User: The target is the bacterial RQC P-site tRNA stabilizing factor, possibly just one domain of it: MRLDKFLKVSRLIKRRTVANEACDAGRVLVNGKTAKASLNVKNGDILEIQFGNKTVKAEILDVKDTAKKDEAKELFRYL

The starting nanobody, numbered sequentially along its chain, is: QVQLVESGGGLVQAGASLRLSCAASGSIDSFDLFVMGWYRQAPGKQRELVAAIYSVGDYTNYADSVKGRFTISRDRAKNMVYLQMNSLKPEDTAVYYCNFSGLRDGGGYDSWGQGTQVTVSS

Structure prediction before any mutation:
């Protein structure tokens, strides 16, 4: 699954276009490396999302094409 | 722009409770991802995280020193974040700051309140 799609499906970033822009700006890291929006992600990958003076760090738990609101929060865990 | 105004600080005895409020002006729902929280700074110490609430999943995070005593919550309709502080101790004495960090249009944004003093006497 593409990184930008996972960010949207997990609801870590509300809009897919914003997830894509954040990747293009170098604000999203996967396993410590800046990642393109097209990168395929897998279970166990470590995400970092940089915004303002904050970094949100999360582990991918489950890669799904679609998720209900209640399921979306189970696709990752905050670190 | 997100502007933050804290209220609810004061002087209380040990064991008492206080509730801090943070009013956010502006449209925080326009941010795709945000974290709001409370930090505190005691004299001669560095500013430290007290509690945070995440826009996704209603996840909350607390400093170990306040777990079980403090509760962060958010009222979406009023654009308010609260810190309920129970069983206050003298070591909780500090200036408490509300903080907002958000992602919008691929860019990061950060905002701080002016702070509210909390003093807990023994």

How does it sit?

Advisor: All structures and outcomes here are computed, not measured. The binder's Leu33, Val35, Ser101 and Leu103 gather around target Phe51, on a strand. In CDR1, Asp32 forms a salt bridge with target Arg15, as does Asp105 in CDR3. CDR2 lies against target Tyr78, and binder Asp110 rests on target Asn53.

User: In the first round, is L33Y with S101K predicted to bind more or less tightly?

Advisor: Far less tightly. Leu33 packs against target Ile49 and Phe51, and Ser101 against target Phe51 and Lys54, but the variant has no reliable pose. Both replacements add bulk, so either might crowd the interface.

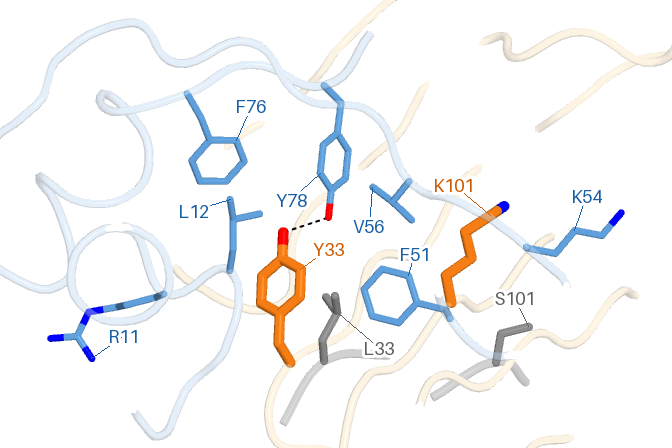
L33Y and S101K near target Phe51 and Lys54, with old side chains gray, new ones orange and target residues blue. In every panel, a dashed line is a polar contact in that particular model; the text follows the consensus of the predictions, so the two can differ.

User: Would Y54F make a stronger or weaker binder?

Advisor: Neither; predicted binding is comparable. Either ring at this CDR2 position lies against target Val56 and Tyr78, so the hydroxyl seems dispensable.

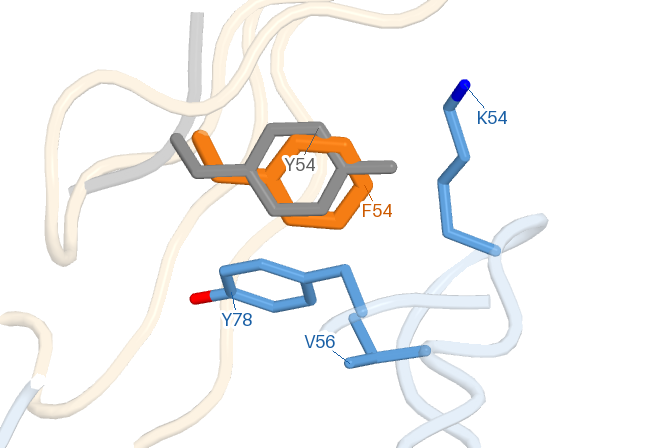
Y54F beside target Val56 and Tyr78.

User: What is the expected effect of F34P?

Advisor: Essentially unaltered binding. Phe34 only grazes target Phe51, and proline makes no lasting contact. CDR1 trades backbone hydrogen bonds and binder Asp105 loses its salt bridge, with little net effect.

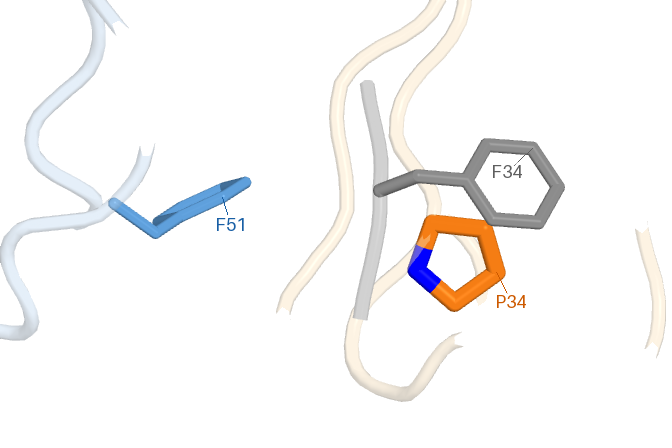
F34P near target Phe51.

User: In the model, does L33V with D110N tighten or loosen the complex?

Advisor: It loosens it, leaving no dependable pose. Valine may fall short of target Ile49 and Phe51, while asparagine removes a charge beside target Asn53. Either could be responsible.

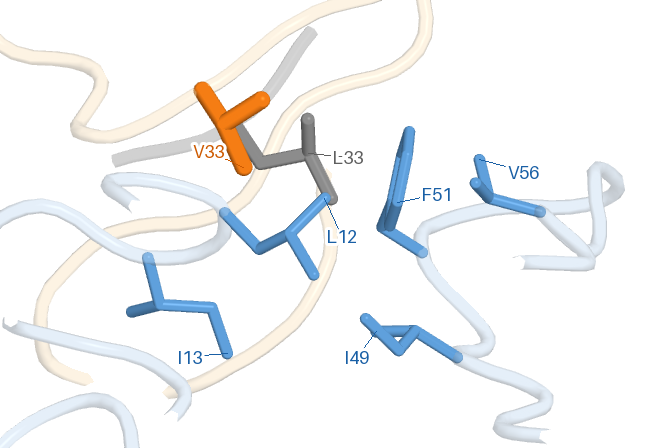
L33V near target Ile49 and Phe51.

User: Does Y59I retain, exceed or fall short of the predicted binding of the parent sequence, the best so far?

Advisor: It retains it. Isoleucine takes over tyrosine's packing against target Tyr78, suggesting that this CDR2 contact needs no aromatic ring.

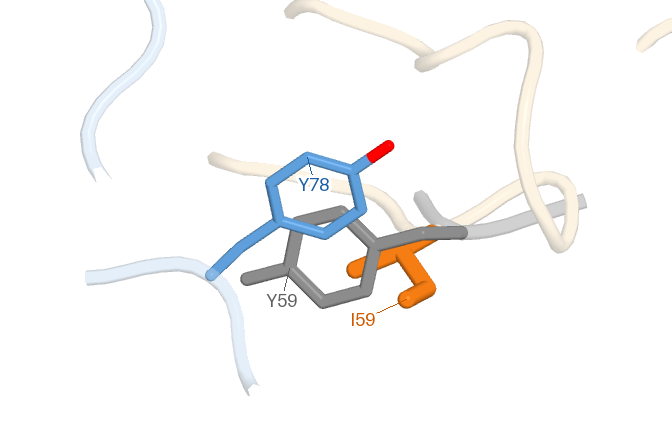
Y59I beside target Tyr78.

User: Is Y54S predicted to bind more or less tightly?

Advisor: About equally. Serine gives up the packing on target Val56 and only brushes target Tyr78, so the ring apparently contributes little here.

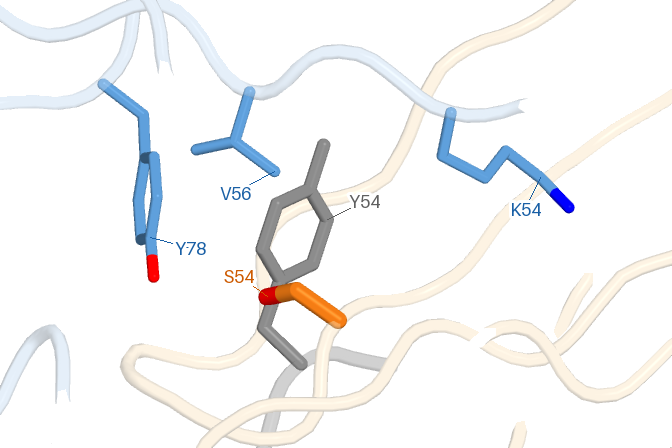
Y54S near target Val56 and Tyr78.

User: Would G102R be stronger or weaker?

Advisor: Weaker, by prediction. This CDR3 glycine skims target Phe51 and Gly52, and with arginine no clear pose emerges. The loop may need glycine's small size or flexibility.

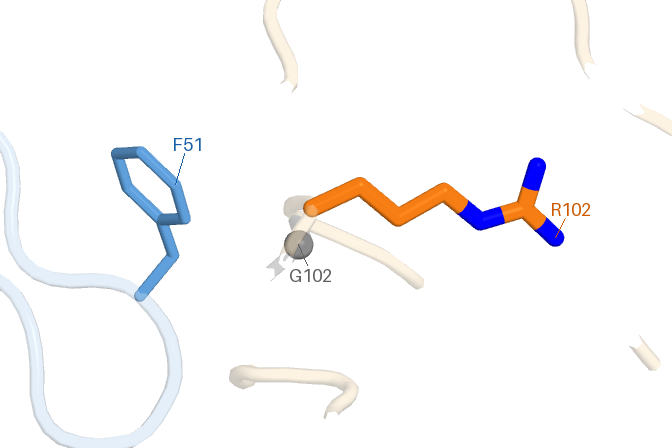
G102R near target Phe51.

User: What does R104G do to computed binding?

Advisor: It enhances it, and this becomes the parent sequence. Arg104 has no stable contact, whereas glycine lightly touches target Arg15 and Val18. Removing a positive charge near that arginine, or freeing CDR3 to bend, may help.

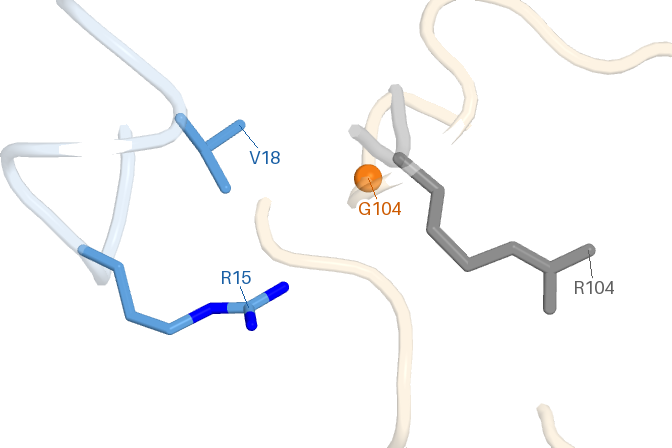
R104G near target Arg15 and Val18.

User: Does M36F tighten or loosen the modelled complex?

Advisor: Neither, so the parent sequence stays. Methionine and phenylalanine both lack persistent target contact at this CDR1 position.

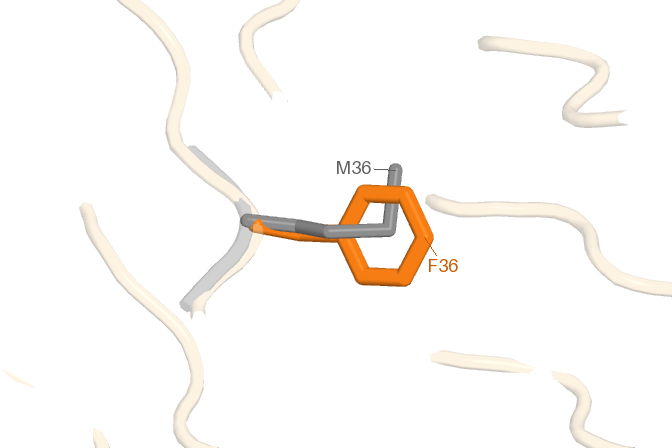
M36F, with no target residue close enough to draw.

User: Does S101F match the parent sequence's predicted binding?

Advisor: It falls far short. Serine fits against target Phe51 and Lys54 and hydrogen-bonds to target Asn53; phenylalanine yields no trustworthy pose. As the only replacement, it suggests this spot has little room for bulk.

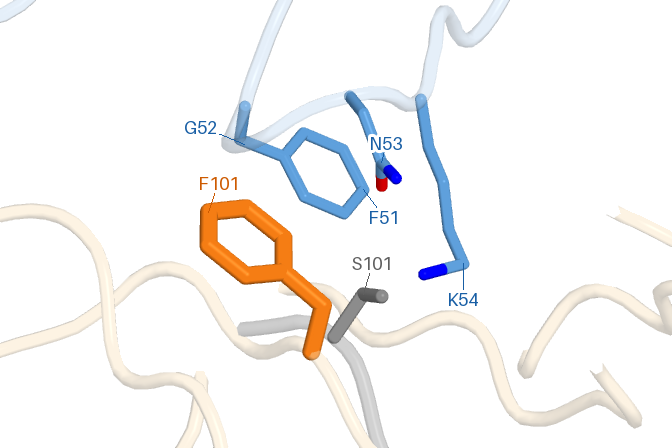
S101F near target Phe51, Asn53 and Lys54.

User: Is D29Q with L33V expected to bind more or less tightly?

Advisor: Far less tightly. Position 29 loses its faint contact with target Lys14. Val33 loses leucine's packing on target Ile49 and only grazes target Leu12 and Phe51. That lost hydrophobic contact is the likelier cause, though this round cannot separate them.

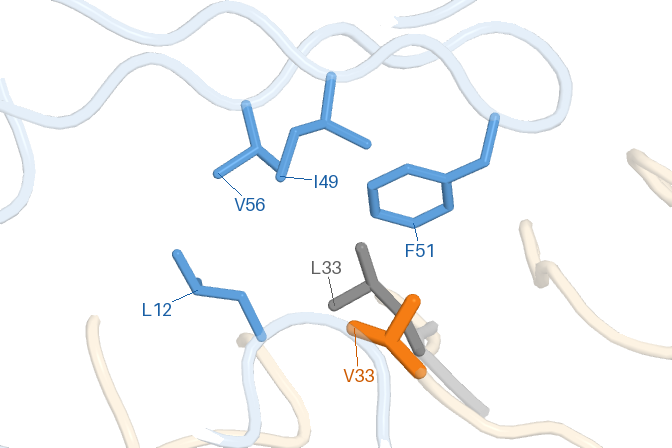
L33V near target Leu12, Ile49 and Phe51.

User: Would Y54L with S101G be stronger or weaker?

Advisor: Comparable, in the model. Leu54 keeps tyrosine's contacts and adds target Phe76. Gly101 loses serine's hydrogen bond and most of its packing, and binder Val35 leaves target Phe51 and Lys54. Gains and losses may cancel.

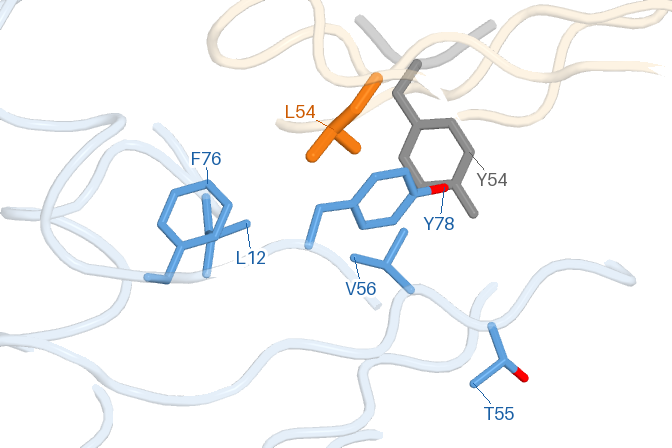
Y54L beside target Val56, Phe76 and Tyr78.

User: What is the predicted consequence of D29E with V35A?

Advisor: Enhanced binding, and both carry forward. Glu29 turns a light touch on target Lys14 into a backbone hydrogen bond. Ala35 keeps valine's packing on target Phe51 and Lys54, while binder Ala52 reaches that lysine and binder Tyr54 shifts from target Tyr78 to Phe51. Alanine may allow a closer fit, but neither replacement is tested alone.

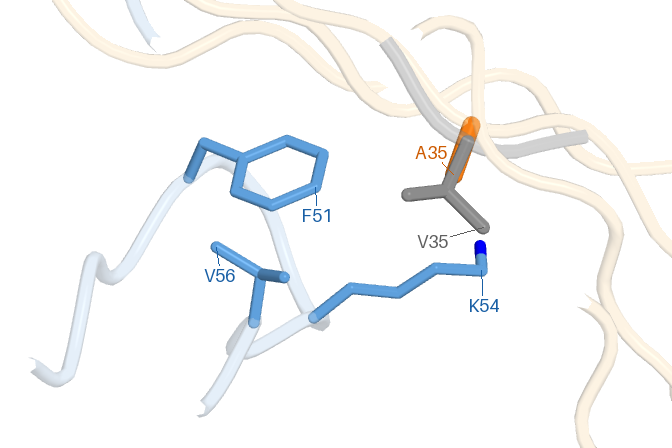
V35A against target Phe51 and Lys54.

User: Does G107L tighten or loosen the computed complex?

Advisor: Neither. Where this CDR3 glycine just brushes target Arg27, leucine packs on target Glu21, Ala22 and Arg27. Binder Glu29 loses its hydrogen bond, however, and this largely charged patch may offer leucine little.

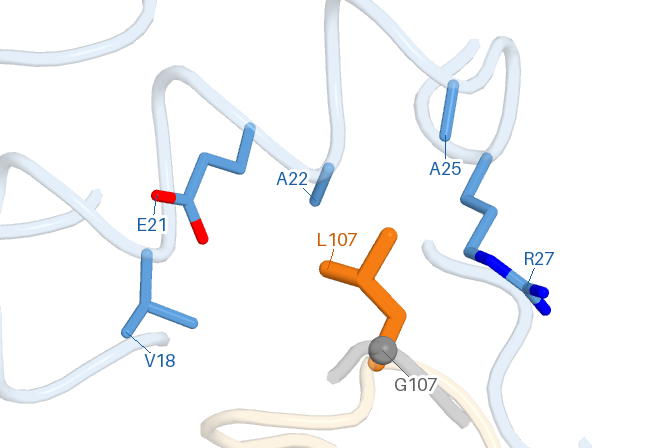
G107L beside target Glu21, Ala22 and Arg27.

User: How does Y54W with D110A compare with the parent sequence?

Advisor: Its predicted binding falls short. Tryptophan keeps tyrosine's packing on target Phe51 and Val56 and adds target Lys54. Alanine loses Asp110's hydrogen bonds to target Asn53's backbone and side chain. That loss is a plausible cause, though tryptophan's bulk could also matter.

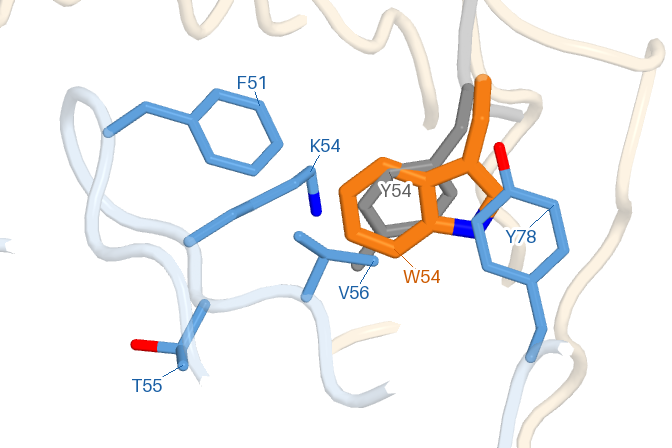
Y54W beside target Phe51, Lys54 and Val56.

User: Is G57N predicted to bind more or less tightly?

Advisor: More tightly, so it joins the parent sequence. This CDR2 glycine skims only target Tyr78; asparagine also brushes target Lys73 and Phe76, and binder Leu33 gains target Val56. Such modest changes only partly explain the gain.

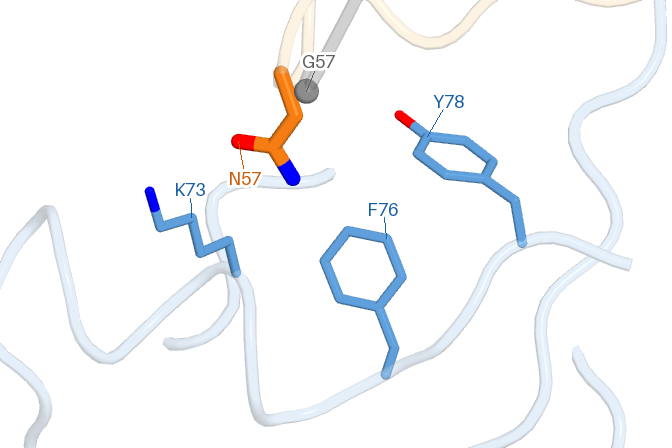
G57N near target Lys73, Phe76 and Tyr78.

User: Would Y59D with D110I be stronger or weaker?

Advisor: Far weaker, by prediction. Asp59 still packs on target Tyr78, but puts a charge against its ring. Ile110 keeps aspartate's packing on target Gly52 and Asn53 without its hydrogen bond to the backbone. Binder Tyr54 and Ser101 lose hydrogen bonds too. Either polarity swap could contribute.

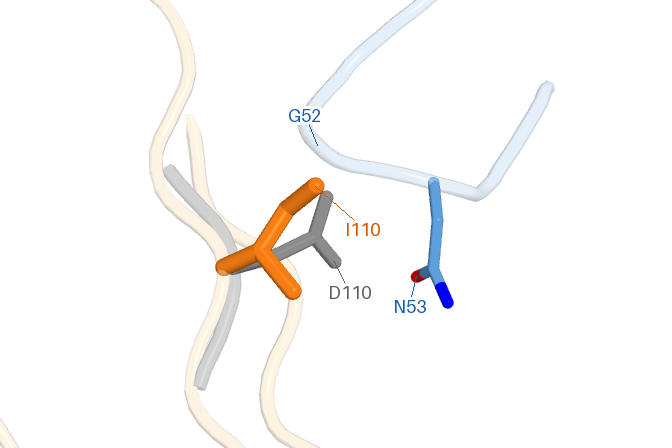
D110I beside target Gly52 and Asn53.

User: What does S101W with D110L do to modelled binding?

Advisor: It greatly reduces it, and no convincing pose remains. Ser101 hydrogen-bonds to target Lys54, and Asp110 to target Asn53's backbone. Tryptophan probably overfills serine's space, and leucine's side chain cannot hydrogen-bond.

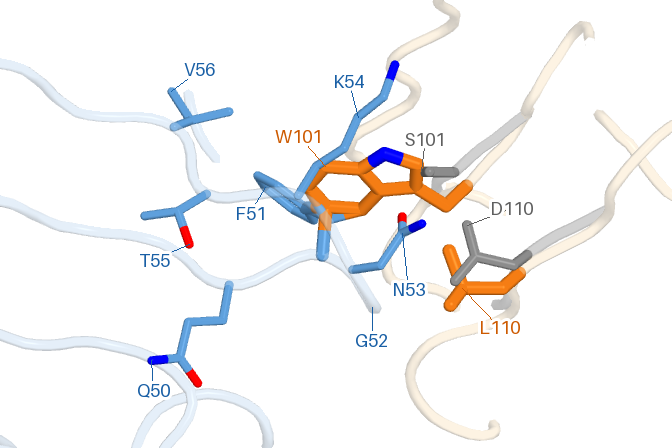
S101W and D110L near target Phe51, Gly52, Asn53 and Lys54.

User: Does E29Y with M36F tighten or loosen the predicted complex?

Advisor: It tightens it, and both are kept. Tyr29 only grazes target Lys14, as glutamate does in this parent sequence, while Phe36 adds a faint contact with target Lys54. These contacts do not explain the gain. M36F alone is neutral in an earlier background, which points tentatively to tyrosine or the combination.

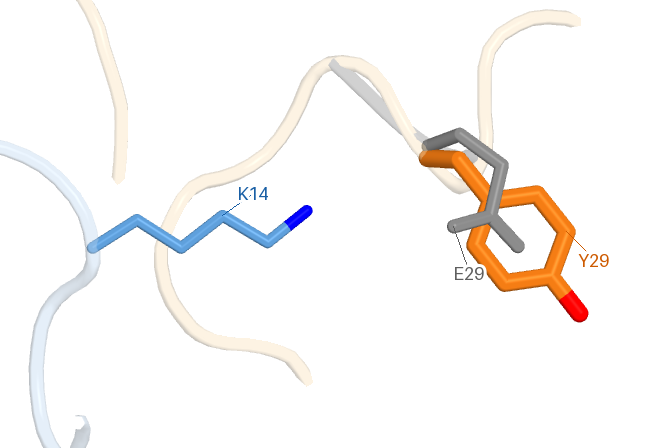
E29Y near target Lys14.

User: Which design is best overall?

Advisor: That last variant, carrying D29Y, V35A, M36F, G57N and R104G relative to the start: QVQLVESGGGLVQAGASLRLSCAASGSIYSFDLFAFGWYRQAPGKQRELVAAIYSVNDYTNYADSVKGRFTISRDRAKNMVYLQMNSLKPEDTAVYYCNFSGLGDGGGYDSWGQGTQVTVSS

It has a confidently modelled interface and is predicted to bind far better than the starting design.

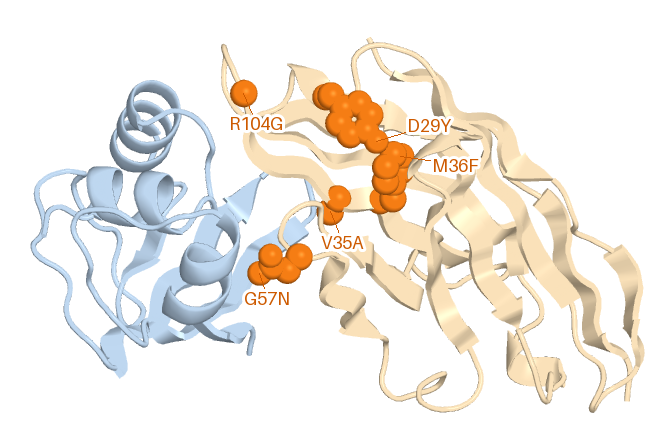
The final complex, with the target pale blue, the binder pale orange and side chains that differ from the start as orange spheres.

User: What does this target want from a binder?

Advisor: The predictions favor hydrophobic cover for target Ile13, Val18, Ile49 and Phe51, supplied by binder Leu33 and Leu103, with small residues at 35, 101 and 102. Around that core, binder Asp32 and Asp105 pair with target Arg15, while Ser101 and Asp110 hydrogen-bond to the target's Asn53 and Lys54 region. Glycine is favored over arginine at 104, and asparagine over glycine at 57. Binder position 54 tolerates phenylalanine or serine, and 59 accepts isoleucine.

The predictions argue against bulk at 101 and arginine at 102. Replacing Leu33 or Asp110 also fares poorly each time, though always alongside another replacement, so keeping them is prudent rather than shown to be essential.